Researcher: This site poses a mixed chemical problem: an oily helical surface lies beside acidic side chains and a strand whose backbone is open to hydrogen bonding. One binder face has to suit all three. The target is a RelE/ParE family toxin of a type II toxin-antitoxin system, from Pseudonocardiales.
Target sequence: MYRVVTYPEASDQIDELPPHLLGDYARALDVLAAAPWDGPPHNANNPDAEVRRWLFGPLGVGQVLYLVLEREREVHVLRVVWLELPDD
Starting nanobody, the first parent: QVQLVESGGGLVQAGGSLRLSCAASGRTFSLLDFGWFRQAPGKEREIVGAIYSQDGSTYYADSVRGRVTISRDYAQNTVYLQMNSLKPEDTAVYYCAAHYQLAIYEVSKADGWKYWGQGTQVTVSS

A model of the two together, with the target as the first chain:
Amino acid sequence: MYRVVTYPEASDQIDELPPHLLGDYARALDVLAAAPWDGPPHNANNPDAEVRRWLFGPLGVGQVLYLVLEREREVHVLRVVWLELPDD
Amino acid sequence: QVQLVESGGGLVQAGGSLRLSCAASGRTFSLLDFGWFRQAPGKEREIVGAIYSQDGSTYYADSVRGRVTISRDYAQNTVYLQMNSLKPEDTAVYYCAAHYQLAIYEVSKADGWKYWGQGTQVTVSS
Repeated sequence: MYRVVTYPEASDQIDELPPHLLGDYARALDVLAAAPWDGPPHNANNPDAEVRRWLFGPLGVGQVLYLVLEREREVHVLRVVWLELPDD
Repeated sequence: QVQLVESGGGLVQAGGSLRLSCAASGRTFSLLDFGWFRQAPGKEREIVGAIYSQDGSTYYADSVRGRVTISRDYAQNTVYLQMNSLKPEDTAVYYCAAHYQLAIYEVSKADGWKYWGQGTQVTVSS
């Protein structure tokens, strides 16, 4: 298992996560802790890069941008972003 | 916004036990690491222990090793500090702190923690 570390910018973004995405985000962290290299690279032109992305939530509206530190067995969460859904 | 409120402090005789509570507000309880810190008069704030959100593992400072236990209650969004075999040198204001997934090397540093409670006084008489 990789240890998850959340950066200050991502912490601010998590504070603003819509309630309906929180569960999906928590599950995404569990997946990243188990198999962080399964996420596609953030830059497709550099497929071996340690900076990767993972989609979460309905229709993939959320995205985790993260860094894999293999030697340290850590996953560093850099940013958490999402598409805002229209009010009903 | 995460808000933390400590309770359970008070006066206790040496050798006694006390359980502190930290009630956390907000919807992100399961994503937060929690730490307990204490500050005696004229001293710096120091770590007592912490519990990690990812796996529930715990860290305890050497000064309290074997005498304290940190636990969580997800139903009540509350973190506990159980203190046993209390000594007069445990007299301090105890603070609850929280942060999303801290690096292990930041846990013992008060500067690493974003959210803080107001503190609860523990006084251990000899």
What does that parent use to hold on?

Modeller: Mostly CDR3, with help from the other two loops. Numbering runs straight along each chain. Binder Y100 packs on the target's T6, S11, I14 and D15 and hydrogen-bonds to D15, as does Y115. K114 forms salt bridges with the target's D12 and D15. Q101 pairs with strand residue T6, while A103 and I104 pack on V5 and R3. In CDR2, Q54 hydrogen-bonds to the backbone of Y2 and V4. In CDR1, R27, T28 and L31 cover P19, L22, Y25 and A26. Every structure and outcome here is computed; nobody has measured binding.

Researcher: Take a mutant with Y52R and D55I in CDR2, plus Q101R and L102Q in CDR3. Does it strengthen how the binder holds onto the target?

Modeller: No, binding is predicted to get much weaker, so the parent stays. In the parent, Q101 packs on the target's V4, V5 and T6 and hydrogen-bonds to T6; Y52 and D55 only graze R3, and L102 touches nothing steadily. The mutant has no reliable modelled pose, so its contacts can't be read. Two added arginines near the target's R3 may bring repulsion, but the four substitutions can't be separated.

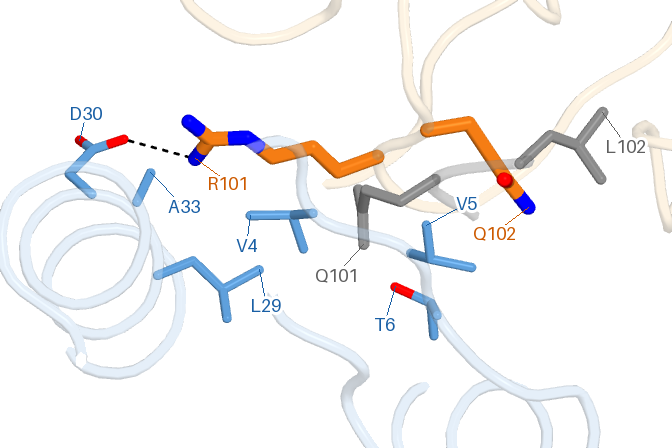
Q101R and L102Q near the target's V4, V5 and T6, with the old side chains in gray, the new ones in orange and the target's residues in blue. Each close-up shows one of several predicted models, with close polar atoms joined by dashes; the text counts only contacts that most of the models share.

Researcher: Now Y115F in CDR3, on its own. Stronger or weaker?

Modeller: Weaker, and by a large margin, in the prediction; the parent is kept. Y115 hydrogen-bonds to the target's D15. Phenylalanine keeps the ring but has no hydroxyl, so losing that bond is the likely reason. The mutant's own pose is too uncertain to confirm it.

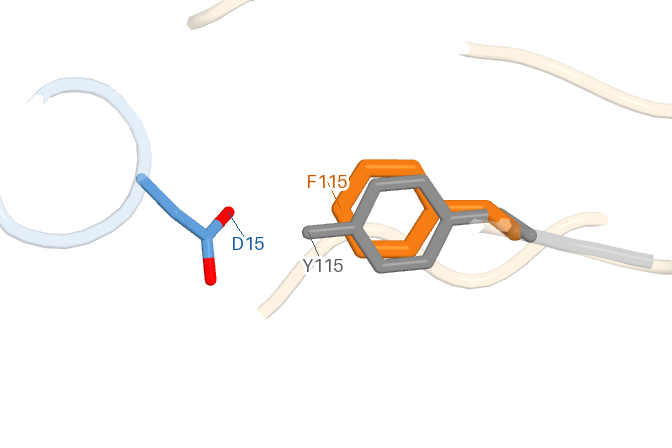
Y115F beside the target's D15.

Researcher: If I try Y52I in CDR2, what outcome for binding would you anticipate?

Modeller: A decline is predicted, so the parent is unchanged. Isoleucine grazes the target's R3 much as Y52 does. Elsewhere, the backbone of L102 gains a hydrogen bond to R3, while A103 loses its packing on V5. That lost packing may contribute, but the contacts don't settle the matter.

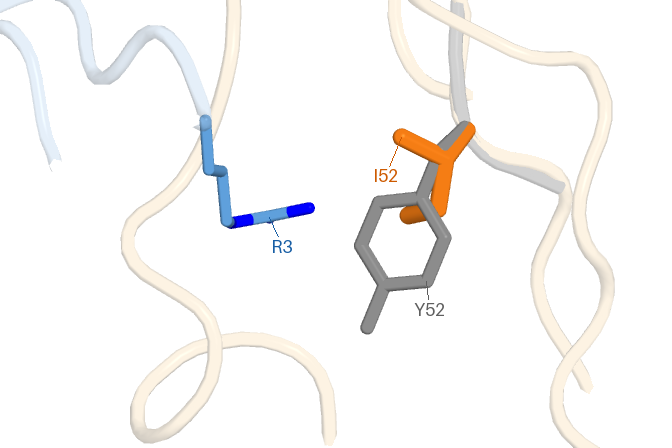
Y52I beside the target's R3.

Researcher: Next, S53A in CDR2 together with H99A in CDR3. What happens to complex formation?

Modeller: It is predicted to be strongly disfavoured, and the parent stands. S53 has no steady target contact before or after. H99 lightly touches the target's T6 and S11, and alanine gives that up. So little contact changes that the size of the drop goes unexplained, and neither substitution can be singled out.

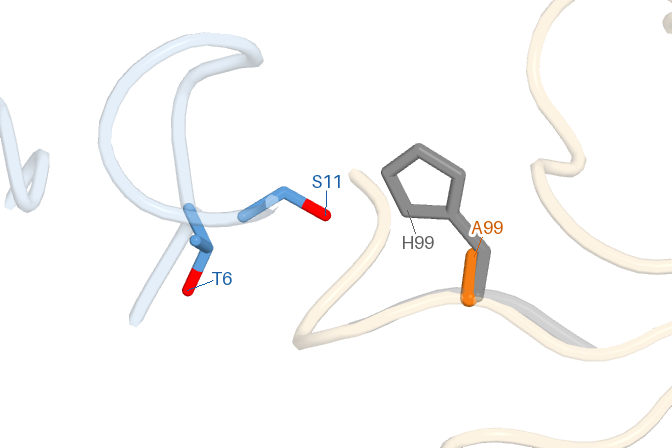
H99A near the target's T6 and S11.

Researcher: Q101N and I104L, both in CDR3: does this mutant lose or gain affinity relative to the parent?

Modeller: It is predicted to gain affinity, and becomes the new parent. N101 keeps both the backbone pairing and the hydrogen bond to the target's T6, and still packs on V4 and V5, though no longer on T6. L104 packs on R3 as I104 did. Asparagine is a shorter amide, so it may do the same polar job with less bulk; the pair shares the credit.

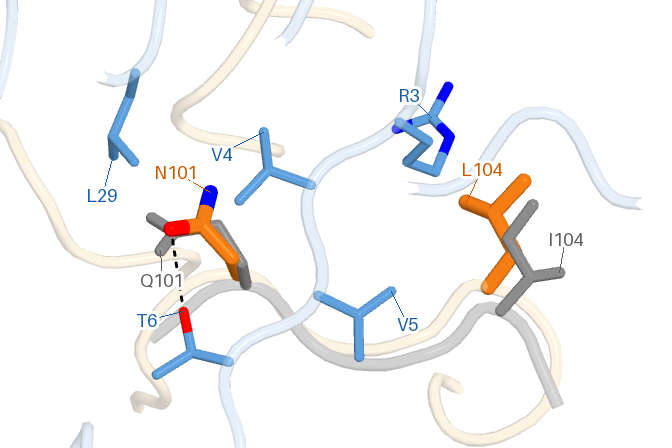
Q101N and I104L near the target's R3, V4, V5 and T6.

Researcher: From that parent, T28I in CDR1 with L104Y in CDR3. Should this mutant bind the target worse?

Modeller: Yes, much worse in the prediction, so both are dropped. I28 still packs on the target's L22, and Y104 even adds a hydrogen bond to R3 while packing on it. But R27 loses its packing on P19, and D55 loses a salt bridge with R3. Those losses, one of them between opposite charges, may outweigh the new bond.

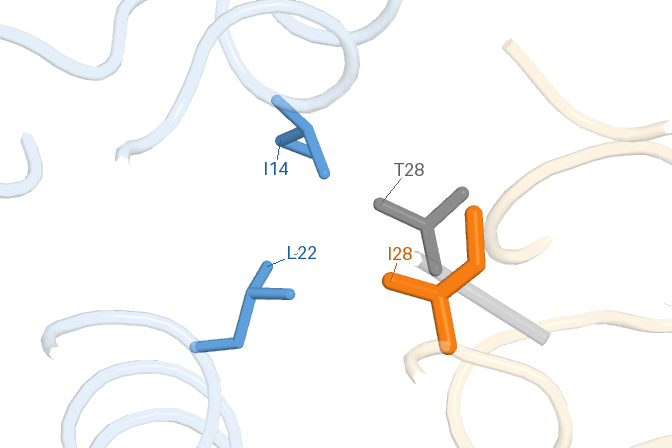
T28I near the target's I14 and L22.

Researcher: Four substitutions in CDR3 now: A103P, Y105S, E106L and A110P. Do they strengthen the hold on the target?

Modeller: Yes, binding is predicted to strengthen, and all four carry forward. P103 packs on the target's V5 as A103 did, and the other three positions have no steady target contact before or after. R27 gains packing on L22. Proline is more rigid than alanine, so a better-held loop is a possible reason, but the set can't be divided.

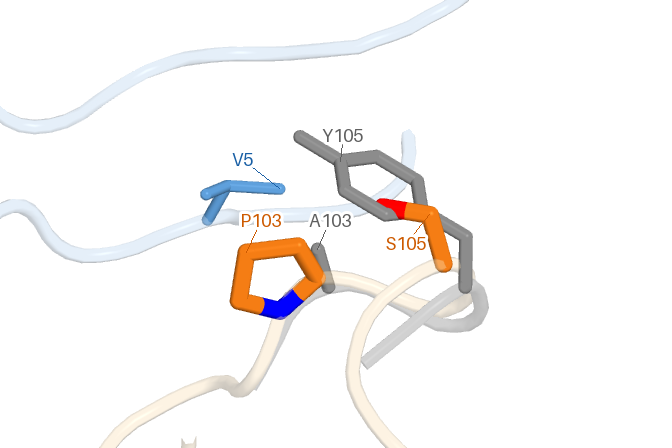
A103P and Y105S, with the target's V5.

Researcher: H99A again, this time alone and on the new parent. Stronger or weaker?

Modeller: Stronger, by prediction, and it becomes the parent. The light touch on the target's T6 and S11 disappears, so the contacts don't explain the gain. Beside the earlier H99A mutant, this one lacks S53A and has a changed CDR3; either difference could matter.

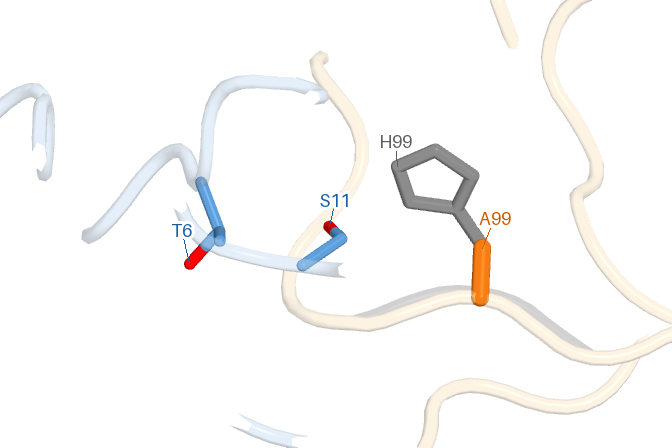
H99A in the altered CDR3, near the target's T6 and S11.

Researcher: Q54L in CDR2. What would you anticipate?

Modeller: A steep decline is predicted, and Q54 stays. Its side chain hydrogen-bonds to the backbone of the target's Y2 and V4 and packs on R3 and V4. L54 packs on V4 and L29 instead. Leucine can't replace the hydrogen bonds, and the added oily contact apparently doesn't compensate.

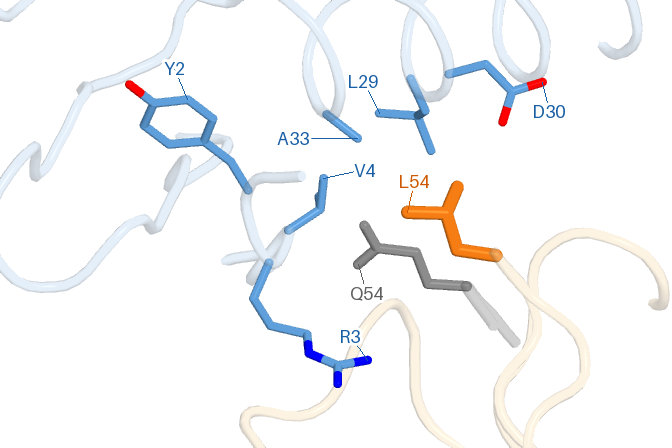
Q54L near the target's Y2, R3, V4 and L29.

Researcher: A broader mutant: R27L and T28R in CDR1, Q54V in CDR2, Y100H in CDR3. How does complex formation fare?

Modeller: It is predicted to be strongly disfavoured; the parent remains. L27 keeps its packing on the target's P19 and L22 but loses R27's hydrogen bond to the backbone of L17. R28 gains hydrogen bonds to the backbone of I14, D15 and L17. V54 loses the bonds to Y2 and V4. H100 keeps a hydrogen bond to D15 but no longer packs on it. L102's backbone also gains a bond to R3. Lost polar contacts at 27 and 54 are a plausible cause, though the four can't be ranked.

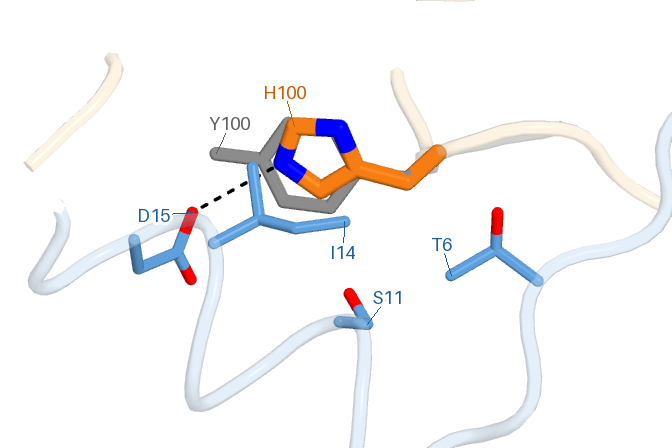
Y100H near the target's T6, S11, I14 and D15.

Researcher: R27I in CDR1 with K114R in CDR3: loss or gain of affinity?

Modeller: Neither; it is predicted to come out about level, so the parent is kept. I27 packs on the target's P19 but loses L22 and the bond to L17's backbone. R114 keeps the salt bridges with D12 and D15 and packs on S11 and D12. L31 picks up L22, while Y100 loses packing on D15. Arginine keeps lysine's positive charge, which probably helps hold the balance.

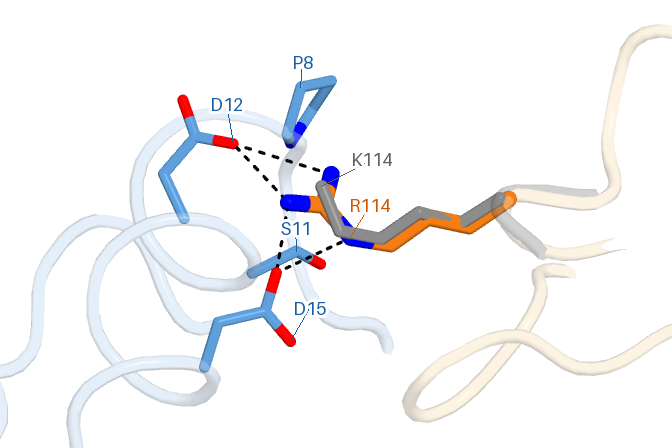
K114R near the target's S11, D12 and D15.

Researcher: Y52D in CDR2. Should it bind worse than the parent?

Modeller: Yes, worse in the prediction, so Y52 stays. This happens despite a new salt bridge between D52 and the target's R3, and a new hydrogen bond from L102's backbone to R3. The contacts alone would suggest the opposite. Perhaps the aromatic ring matters in a way they don't show.

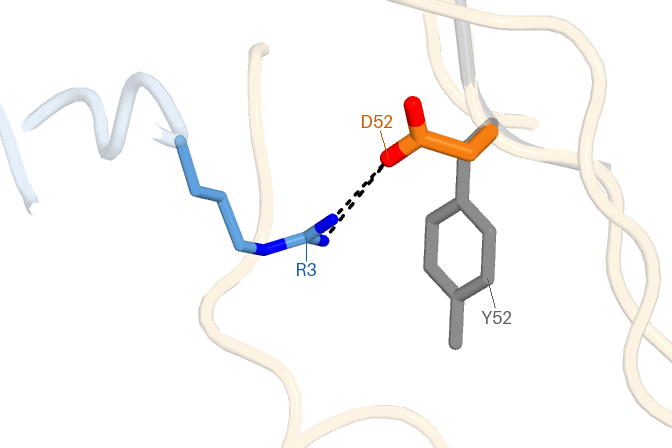
Y52D beside the target's R3.

Researcher: L31Q in CDR1 with L102G, L104F and Y115G in CDR3. Is the hold any stronger?

Modeller: No, it is predicted to be far weaker, and the parent stands. At risk are L31's packing on the target's Y25 and A26, L104's packing on R3 and Y115's hydrogen bond to D15; L102 has no steady contact. The mutant gives no dependable pose. Glycine has no side chain to replace Y115's bond, a likely part of the problem, but not one this set isolates.

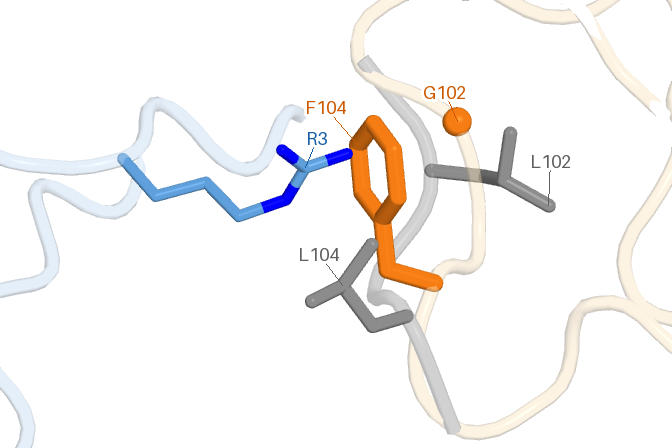
L104F and L102G near the target's R3, with the mutant laid onto the earlier design's pose.

Researcher: L102F alone, in CDR3. Stronger or weaker?

Modeller: Weaker, according to the prediction; L102 is retained. Neither side chain makes steady contact with the target, so the interface offers no explanation. The larger ring might disturb the loop itself, but that is a guess.

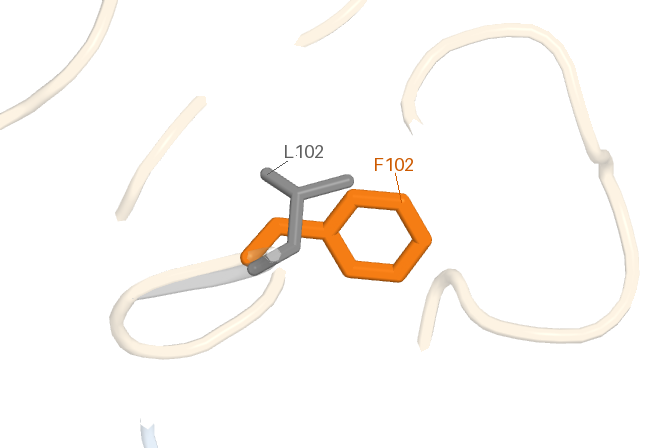
L102F in CDR3, with no target residue close enough to be drawn.

Researcher: R27A in CDR1, Y52K in CDR2, and Y100F with N101Y in CDR3. What outcome would you expect?

Modeller: A large decline is predicted, so none is carried forward. The parent's R27 bonds to the backbone of the target's L17, Y100 bonds to D15, and N101 bonds to T6. No trustworthy pose shows what replaces them. Phenylalanine lacks the hydroxyl of Y100, so that bond to D15 is probably lost, but the share due to each substitution is unknown.

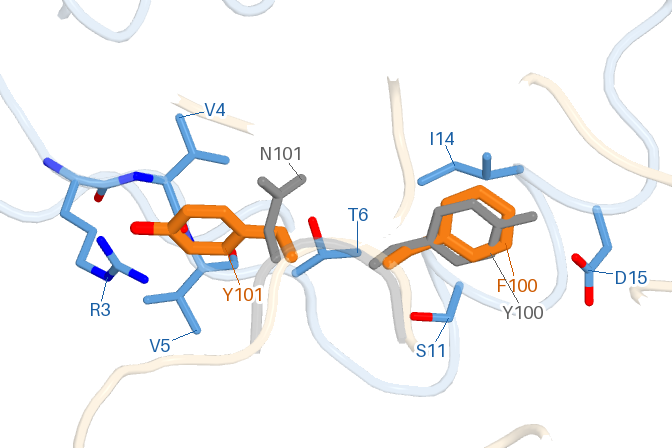
Y100F and N101Y near the target's V4, V5, T6, S11, I14 and D15, with the mutant laid onto the earlier design's pose.

Researcher: K114S in CDR3. Is complex formation favoured?

Modeller: It is predicted to be disfavoured, and K114 stays. Lysine packs on the target's S11 and forms salt bridges with D12 and D15; S114 has no steady contact. Serine is short and uncharged, so the two acids probably lose their partner.

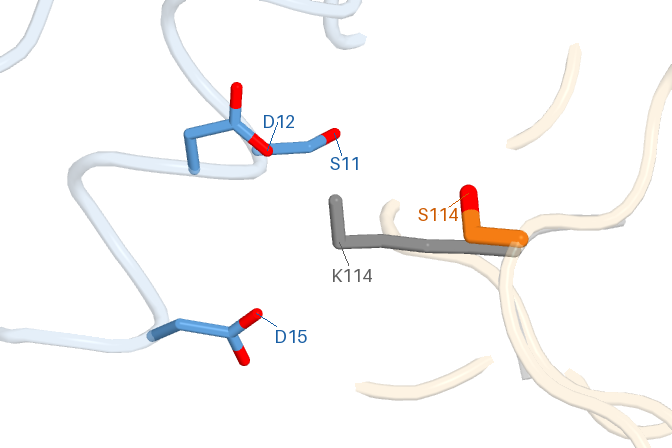
K114S near the target's S11, D12 and D15.

Researcher: And L31V in CDR1: does affinity rise or fall?

Modeller: It is predicted to fall, so the parent holds. V31 still packs on the target's A26 and picks up L22, but gives up Y25. R27 also loses L22, and N101 loses its packing on T6. Valine is smaller than leucine, which may leave this oily patch less well covered.

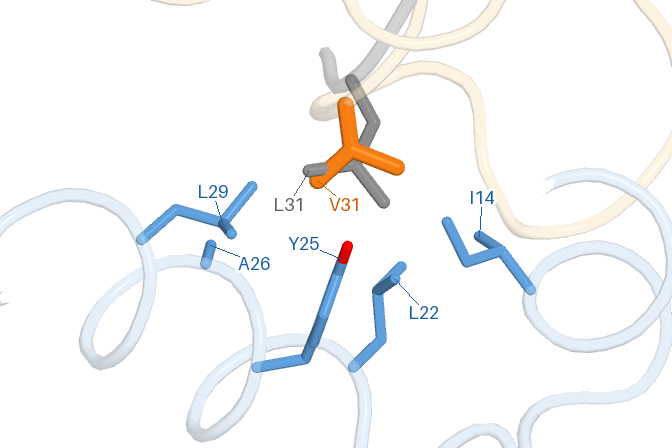
L31V near the target's L22, Y25 and A26.

Researcher: Which design stands as the overall best?

Modeller: The parent that took up H99A. It combines Q101N, I104L, A103P, Y105S, E106L, A110P and H99A, and is predicted to be far better than the starting nanobody, with a confident modelled interface.
Best design: QVQLVESGGGLVQAGGSLRLSCAASGRTFSLLDFGWFRQAPGKEREIVGAIYSQDGSTYYADSVRGRVTISRDYAQNTVYLQMNSLKPEDTAVYYCAAAYNLPLSLVSKPDGWKYWGQGTQVTVSS

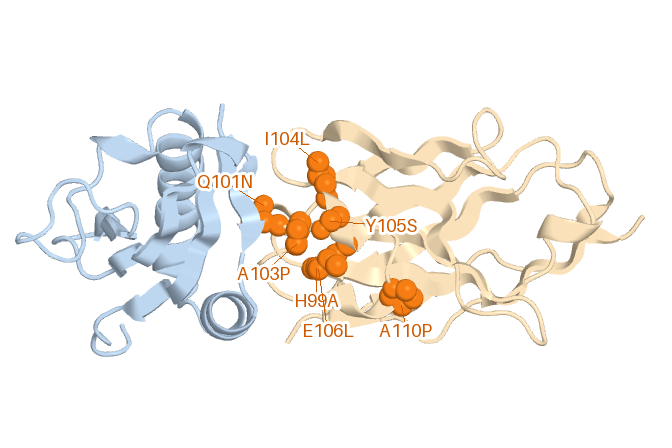
The whole final complex, with the target in pale blue, the binder in pale orange and the side chains that differ from the start as orange spheres.

Researcher: So what does this target want from a binder?

Modeller: The predictions favor polar and charged groups matched to particular partners, with oily side chains around them. Facing the target's D12 and D15, keep a positive charge at 114: serine is predicted to be worse, while arginine, tested with R27I, holds level. Keep the tyrosine at 115, since removing only its hydroxyl is predicted to be very costly. Y100 also looks valuable, though its replacements came only in groups.

Along the strand, position 54 needs a side chain that can hydrogen-bond to backbone, and leucine fails there. A short amide at 101 suits T6, with leucine at 104 over R3, though that gain belongs to the pair. On the helix, leucine at 31 is favored over valine. R27 is less clear-cut, as isoleucine was tolerated alongside K114R.

Contacts aren't the whole story. Y52 and L102 touch the target little or not at all, yet each single substitution tried there is predicted to be worse, even one that adds a salt bridge. H99A helps in the reworked CDR3 but sat in a failing pair earlier. So avoid trading matched polar groups for grease, avoid judging a substitution by its new contacts alone, and retest it when the parent changes.